User: The target is a DUF503 domain-containing protein from Actinomycetota, and the binder is a nanobody. How does the starting design sit?

Target: MRHRPLRLPGSQGRGRDRDLRRARDPTDVGHLHVALRLPACHSLKEKRALIKPILDGARRRYQVAAAEVGYQDKWQRAELGFAAVAGSARHVTDVLQSVERFVWSFPEVEVLETSSGFVDA

Starting design: QVQLVESGGGLVQAGGSLRLSCAASGATRPFDIMTWFRQAPGKEREFVAAVITDIGITTYLPSVKGRFTISRDNAKNTVYLQMSSLKPEDTAVYYCGGIYLEGSSGGRPDRYWGQGTQVTVSS

A model of the two together, with the target as the first chain:
């Protein structure tokens, strides 16, 4: 929505949006996107059964929003989205790192790619 | 398309209360997260409160915790911010926000903002 010049210590001394050009996004909402392959999955019903514990577990354990966000019509691919809301960027980052490790703990899925960032204004 | 419209702002004395509302129109599904942010003149936009709609978990800026409450009406696709024990430092434009995890392209999140409602707290 509006520009948010950087004021936090990471670029200390300058605090401006062009200091080392570290822009300050809203730091209280972060996202994690995880691309998966499900090599042993043979139906959409089976895929939902594999993914549901990941989504539900992330929601419950880490108190994040979670959803399937891509490849909904493919049996052996999935993209999962997660978002964390907290009062600080560090907490958001810590939570999303924990969620990523949680996803890696599921032997039925292969993590192909992850990406994360703060939700743009 | 999707529009968020805030209401309920105004002028109030310190120690008073206001209830902000945010109605979403044109939305065909619930947001995954609904938020309130605020921006005072000359300051950066600041997170105030959020609710993760699926599980009902709420988060607050520490300085407003215990004074502000975010809530939803599931049936009306509406989010509220009940503000009490208001202080002059709460003076700001308050913005409603909504986030879809599955966005309009490529599965990246989409974020929607309202136009804002002014809250002014006099001493």
């Amino acid at each position: 929505m509006r520009h948010r010049p950087l004021r936090l210590p990471g670029s200390q001394g300058r605090g401006r949006d062009r200091d080392l050009r570290r822009a300050r996004d809203p730091t209280d909402v972060g996202h994690l996107h995880v691309a998966l392959r499900l090599p042993a999955c043979h139906s959409l019903k089976e895929k939902r059964a594999l993914i549901k514990p990941i989504l539900d577990g992330a929601r419950r354990r880490y108190q994040v929003a979670a959803a399937e966000v891509g490849y909904q019509d493919k049996w052996q691919r999935a993209e999962l989205g997660f978002a964390a809301v907290a009062g600080s960027a560090r907490h958001v980052t810590d939570v999303l790192q924990s969620v990523e490790r949680f996803v890696w703990s599921f032997p039925e899925v292969e993590v192909l790619e992850t990406s994360s960032g703060f939700v743009d204004a | 398309q999707v529009q968020l419209v805030e209401s309920g702002g105004g002028l109030v004395q310190a120690g008073g209360s206001l209830r902000l509302s945010c109605a979403a129109s044109g939305a065909t599904r619930p947001f995954d997260i609904m938020t309130w942010f605020r921006q005072a003149p000359g300051k950066e936009r600041e997170f105030v409160a959020a609710v993760i709609t699926d599980i009902g978990i709420t988060t607050y800026l520490p300085s407003v915790k215990g004074r502000f409450t975010i809530s939803r009406d599931n049936a009306k696709n509406t989010v509220y911010l009940q503000m009490s024990s208001l202080k002059p430092e709460d003076t700001a434009v308050y913005y409603c926000g909504g986030i879809y995890l599955e966005g309009s392209s490529g599965g990246r999140p989409d974020r929607y903002w309202g136009q804002g409602t002014q809250v002014t707290v006099s001493s």

Expert: All structures and outcomes here are computed predictions, not measurements. Numbering runs sequentially along each chain, not by an antibody scheme.

The binder's Ile33 in CDR1, framework Phe47 and Ala50 in CDR2 gather around the target's Val85. Further along CDR2, Asp54 forms a salt bridge with the target's Arg59. In CDR3, Leu101 lies across the target's Ala65, Ala66, Ala67 and Ala83, while Glu102, Pro109 and Arg111 reach the target's Gln72, His31 and Val119, respectively. Each candidate is compared with the parent, the best design so far.

User: True or false: P109I would cost the binder some of its binding to the target.

Expert: False; binding is predicted to be retained. Pro109 in CDR3 rests on the target's His31, and isoleucine also reaches its His3 and His33. The pose shifts, adding backbone hydrogen bonds from the binder to that His33. The extra contacts bring no clear advantage, so the parent stays.

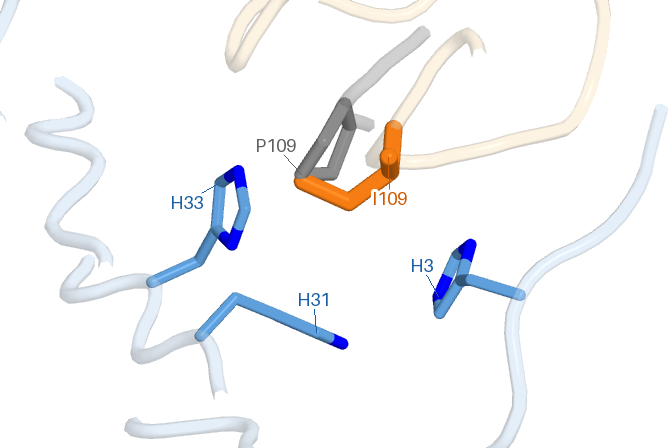
P109I beside the target's His3, His31 and His33, with the old side chain gray, the new one orange and target residues blue. Throughout, dashed lines are the polar contacts of just the one model drawn; a bond that most other predictions lack is treated as absent in the text.

User: What's G103T likely to do to binding?

Expert: Likely diminish it, by the prediction. Gly103 in CDR3 has no steady target contact, and threonine only grazes the target's Val69. The binder's Arg111 gains a hydrogen bond, but its Leu101 loses the target's Ala83. A branched residue may bend the loop unhelpfully in this parent, which is kept.

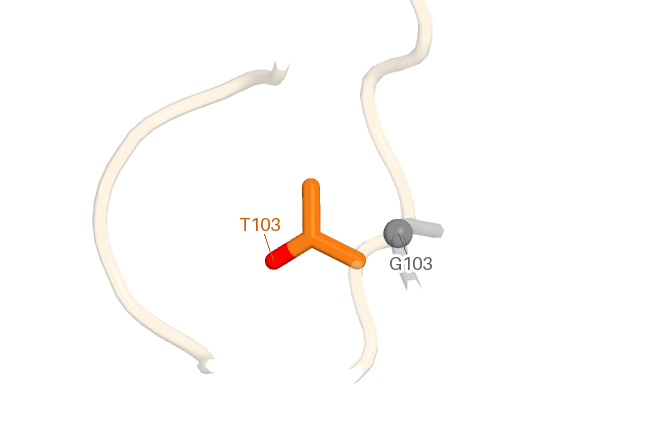
G103T, with no target residue close enough to be drawn.

User: Would the I57L variant outcompete the parent for the target?

Expert: Plausibly not; they look evenly matched in the model. Both side chains at this CDR2 position lean on the target's Gln63, though the pose shifts. The contact seems indifferent to where the side chain branches. Ile57 stays.

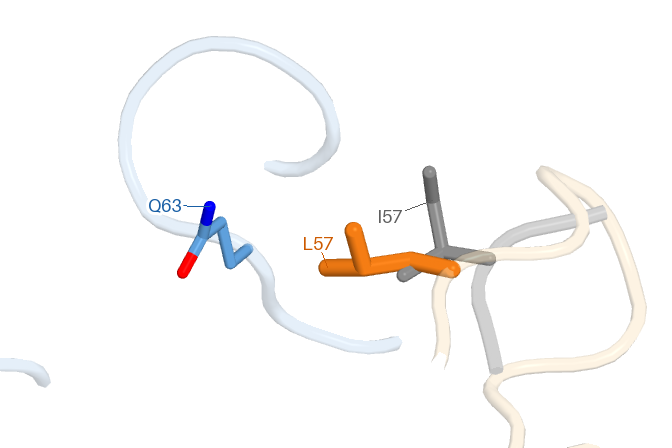
I57L next to the target's Gln63.

User: True or false: relative to the parent, L101Y would favor binding to the target.

Expert: False; it is predicted to disfavor binding strongly. Leu101 covers a patch of target alanines, whereas the tyrosine candidate has no reliable pose. A rigid ring tipped with a hydroxyl probably fits that nonpolar surface poorly. Leucine remains.

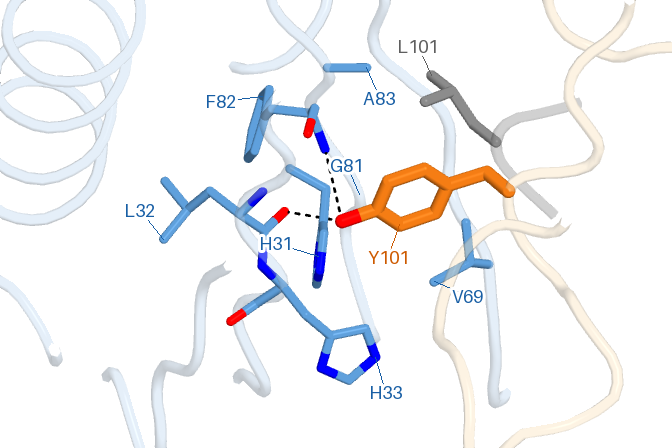
L101Y with the target's His31, Leu32, His33, Val69, Gly81, Phe82 and Ala83.

User: True or false: L101I would cost the binder some of its binding.

Expert: False; predicted binding holds, but in a different pose. The side chain leaves the alanine patch for the target's Arg101 and Phe102. The tie therefore does not show that isoleucine can fill leucine's place, and the parent is unchanged.

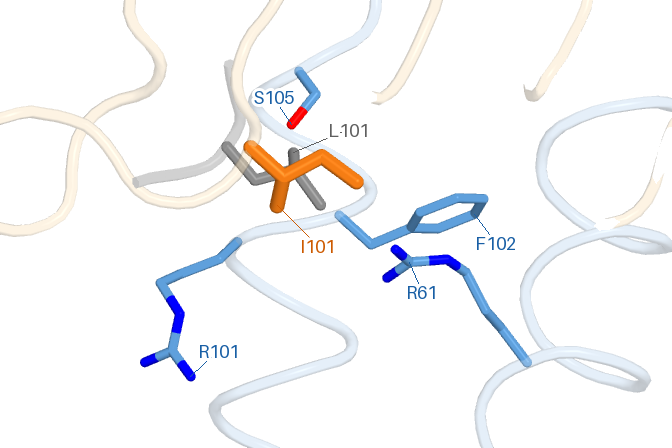
L101I, with the old binder laid onto the new pose, near the target's Arg61, Arg101, Phe102 and Ser105.

User: What are R108K, P109I and R111L together likely to do to binding?

Expert: Likely enhance it, the model suggests. All three lie in CDR3. Arg108 only brushes the target's His31, and lysine has no steady contact. Ile109 keeps proline's contact with that histidine. Leu111 stays on the target's Val119, giving up arginine's hydrogen bond to its backbone and the contact with neighboring Asp120.

Leucine may suit that valine better than a charged side chain does, but no substitution can take the credit, and P109I alone was neutral. This candidate becomes the parent.

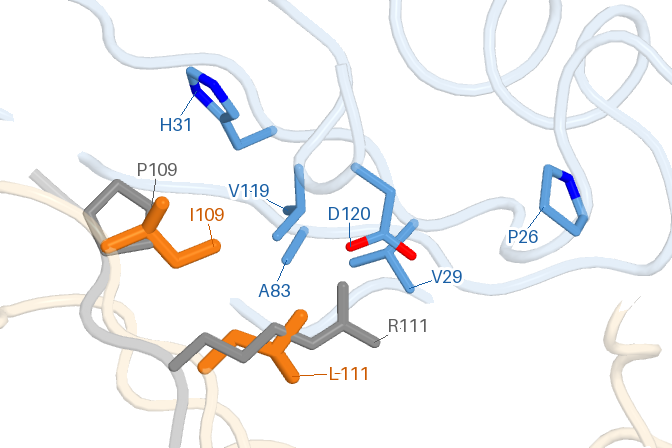
R111L and P109I among the target's Pro26, Val29, His31, Ala83, Val119 and Asp120.

User: Would the E102F variant outcompete this parent?

Expert: Plausibly not; the prediction has them level. Glu102 touches the target's Val69 and hydrogen-bonds to its Gln72. In a shifted pose, phenylalanine trades that bond for contact with the target's Glu68 while keeping Val69. The exchange may simply balance out. Glutamate stays.

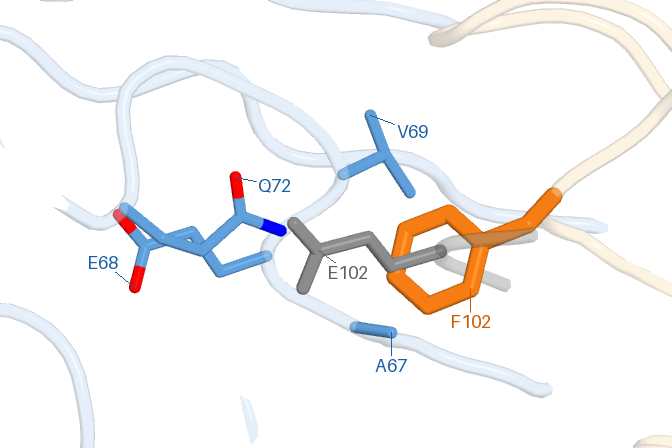
E102F beside the target's Ala67, Glu68, Val69 and Gln72.

User: True or false: I99K, L101N and E102R together would favor binding.

Expert: False; they are expected to disfavor it heavily. In the parent, Ile99 meets the target's Val29, Leu101 covers the alanine patch plus the target's Gly81 and Phe82, and Glu102 bonds to its Gln72. The candidate finds no dependable pose. Putting charged or polar groups on nonpolar surfaces is a likely cause, though the substitutions cannot be separated. None is kept.

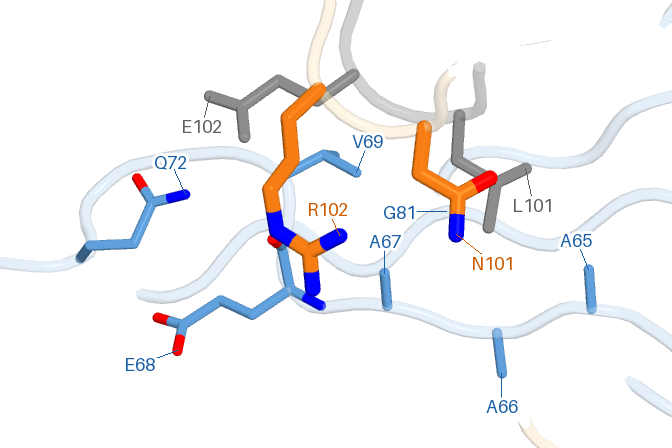
L101N and E102R, laid onto the parent's pose, with the target's Ala65 through Val69, Gln72 and Gly81.

User: True or false: I33H would cost the binder some of its binding.

Expert: True, much of the predicted binding is lost. Ile33 sits against the target's Ala65, Ala83 and Val85, and with histidine the model cannot place the binder confidently. A polar ring is probably a poor partner for those small hydrocarbon side chains. The parent stands.

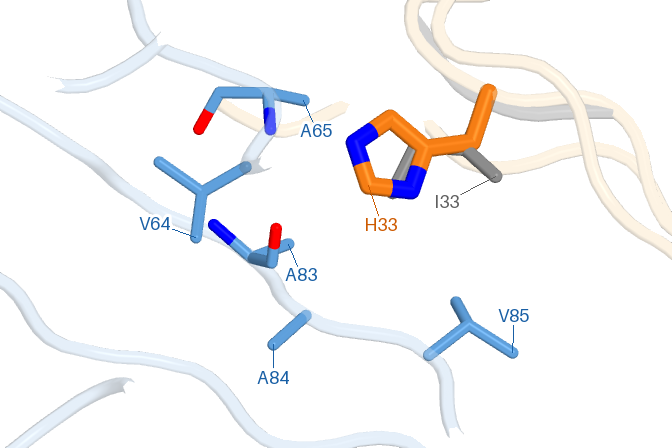
I33H, laid onto the parent's pose, with the target's Val64, Ala65, Ala83, Ala84 and Val85.

User: What's E102D likely to do to binding?

Expert: Likely nothing, as modelled. The shorter aspartate still touches the target's Val69 but loses glutamate's hydrogen bond to its Gln72. Together with E102F, this suggests the bond is dispensable. Glu102 is retained.

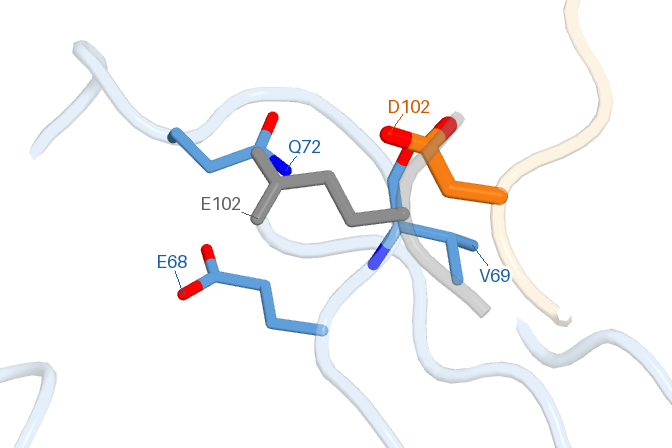
E102D near the target's Glu68, Val69 and Gln72.

User: Would the L101F variant outcompete the parent?

Expert: No, it is predicted to lose by a wide margin. Leucine's seat on the alanine patch gives way to no trustworthy pose. Phenylalanine lacks tyrosine's hydroxyl, so the ring's size or shape looks like trouble enough. Leu101 stays.

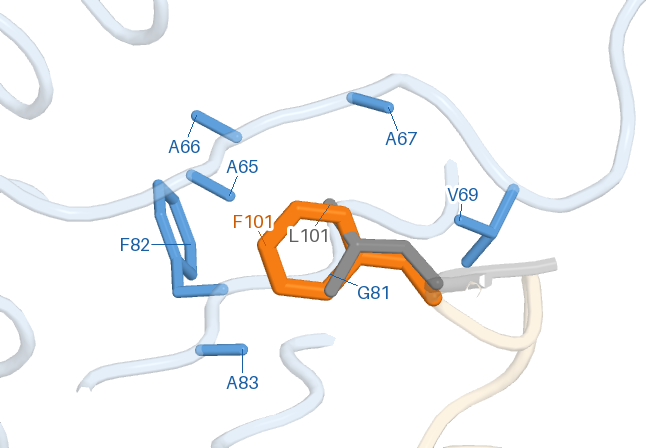
L101F, laid onto the parent's pose, with the target's Ala65 through Ala67, Val69 and Gly81 through Ala83.

User: True or false: relative to the present parent, G103T would favor binding.

Expert: True, according to the prediction. Neither glycine nor threonine holds a steady target contact, but the pose shifts and the binder's Ile109 gains the target's Ala83. The same substitution hurt the starting design, so its effect probably runs through loop shape and depends on the rest of CDR3. Thr103 is carried forward.

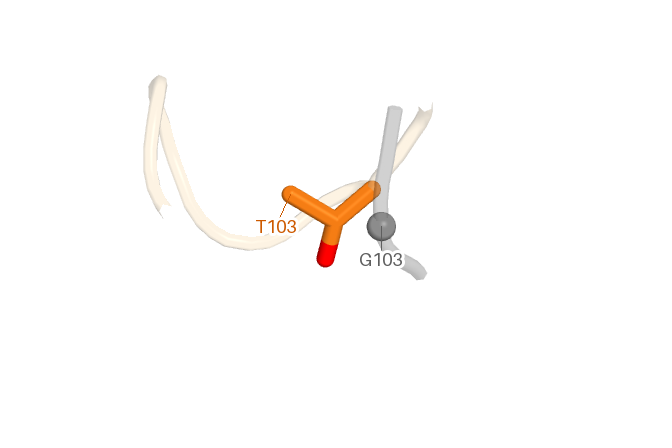
G103T in this parent, with no target residue near enough to be drawn.

User: True or false: I55V, L101H and G107N together would cost the binder some of its binding.

Expert: True, and the predicted loss is large. The parent's Ile55 lies against the target's Arg59, Leu101 occupies the alanine patch, and Gly107 skims the target's His31 and His33. The candidate has no credible pose. Histidine at 101 is a suspect, given the other rings tried there, but it is not tested alone. All three are dropped.

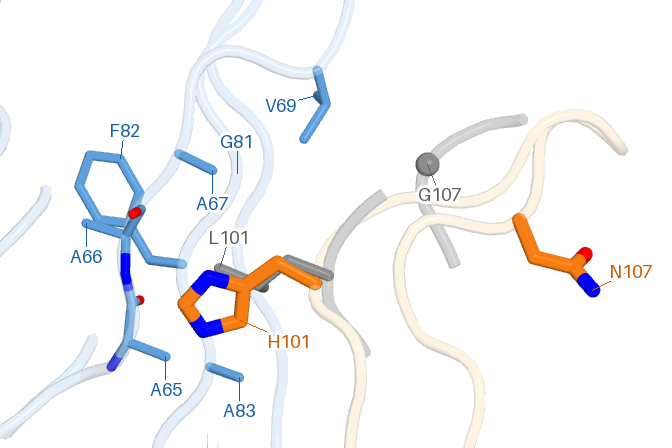
L101H and G107N, laid onto the parent's pose, with the target's Ala65 through Ala67, Val69 and Gly81 through Ala83.

User: What are I33W, I52V and I57Y together likely to do to binding?

Expert: Likely diminish it sharply, in the model. Trp33 keeps isoleucine's contacts and adds the target's Val64 and Ala84. Val52 in CDR2 holds the target's Val64 but loses its Gln63, which Tyr57 touches just as Ile57 does. The pose shifts, hydrogen bonds form elsewhere, and the binder's Ile109 leaves the target's Ala83. These contacts do not explain so large a loss, though crowding by tryptophan is possible. The parent stays.

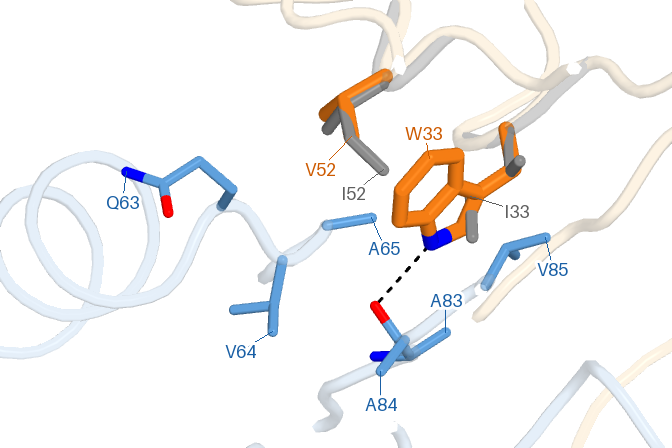
I33W and I52V, with the old binder laid onto the new pose, beside the target's Gln63 through Ala65 and Ala83 through Val85.

User: Would the I52K variant outcompete the parent?

Expert: No, it is expected to lose badly. Ile52 nestles against the target's Gln63 and Val64, while lysine leaves the binder without a reliable pose. Burying a charge there, with no acidic partner among those residues, is probably costly. Isoleucine is kept.

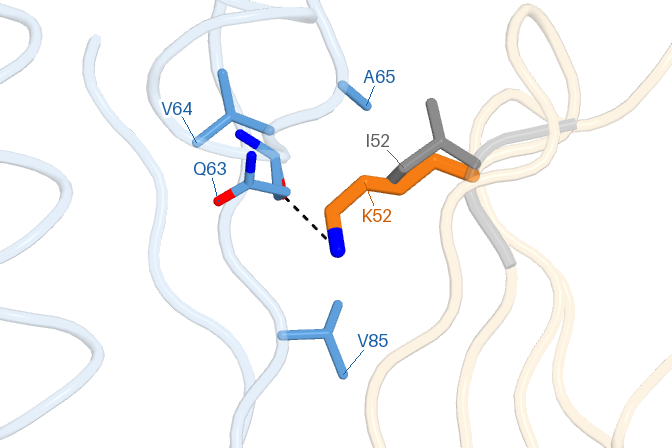
I52K with the target's Gln63, Val64, Ala65 and Val85.

User: True or false: relative to the parent, I33M would favor binding.

Expert: True, as computed. Methionine keeps the target's Ala65 and Val85 but lets go of its Ala83. As the pose shifts, the binder's Ile57 reaches the target's Arg60, Glu102 bonds to its Gln72, and the Lys108 backbone bonds to its His33. Meanwhile the binder's Phe37 and Ile109 lose the target's Asp28 and Ala83, respectively.

The same hydrogen bonds appear in the tryptophan candidate, so they are unlikely to be the whole explanation. A flexible nonpolar chain may settle here more easily than a branched one or a ring. This is the new parent.

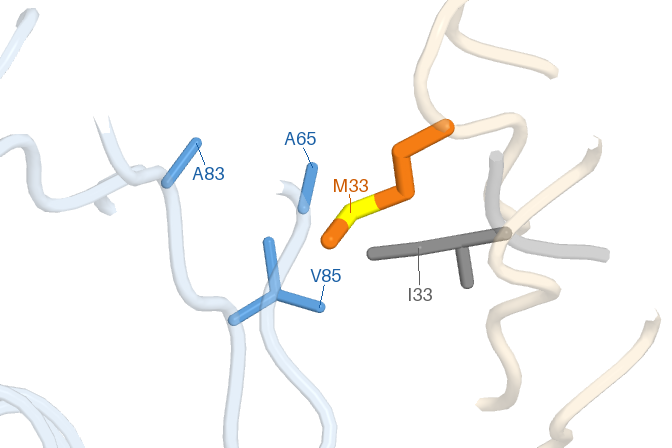
I33M against the target's Ala65, Ala83 and Val85.

User: True or false: with Met33 in place, L101F would cost the binder some of its binding.

Expert: True, predicted binding falls steeply. This time phenylalanine has a pose, keeping leucine's contacts and adding the target's Val69. But the binder shifts: although Ile109 gains the target's His31, Lys108 loses it, and the hydrogen bonds from Glu102 and Lys108 disappear. The ring may be too bulky to let the loop settle. Leucine stays.

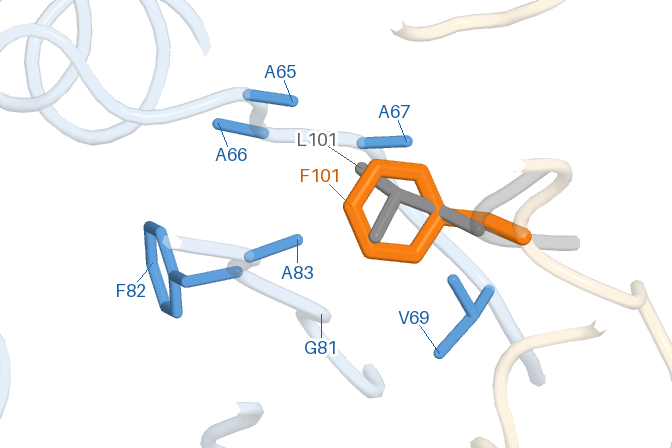
L101F in the Met33 parent, with the target's Ala65 through Ala67, Val69 and Gly81 through Ala83.

User: Which design comes out best overall?

Expert: The one carrying I33M, G103T, R108K, P109I and R111L. It is predicted to bind far better than the start, with a confidently modelled interface.

Final design: QVQLVESGGGLVQAGGSLRLSCAASGATRPFDMMTWFRQAPGKEREFVAAVITDIGITTYLPSVKGRFTISRDNAKNTVYLQMSSLKPEDTAVYYCGGIYLETSSGGKIDLYWGQGTQVTVSS

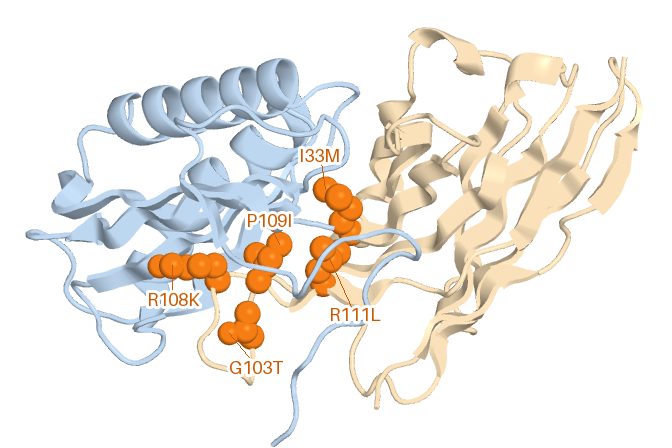
The whole final complex, with the target pale blue, the binder pale orange and side chains that differ from the start as orange spheres.

User: So what does this target want from a binder?

Expert: The predictions favor nonpolar side chains of moderate size on its alanine- and valine-rich strands. The binder's Leu101 covers the target's Ala65 through Ala67 and Gly81 through Ala83, Met33 meets its Ala65 and Val85, and Ile52 lies along its Gln63 through Ala65. Ile99, Ile109 and Leu111 extend that surface over the target's Val29 and Val119, though their separate contributions are unresolved. The binder's Asp54 pairs with the target's Arg59 throughout the comparison of start and finish, but is never varied.

Binder position 57 tolerates leucine, 102 accepts aspartate or phenylalanine, and threonine at 103 is favored only in the remodelled CDR3. The predictions argue against rings at 101 and 33, lysine at 52, and assuming that a side chain touching more of the target makes a better design.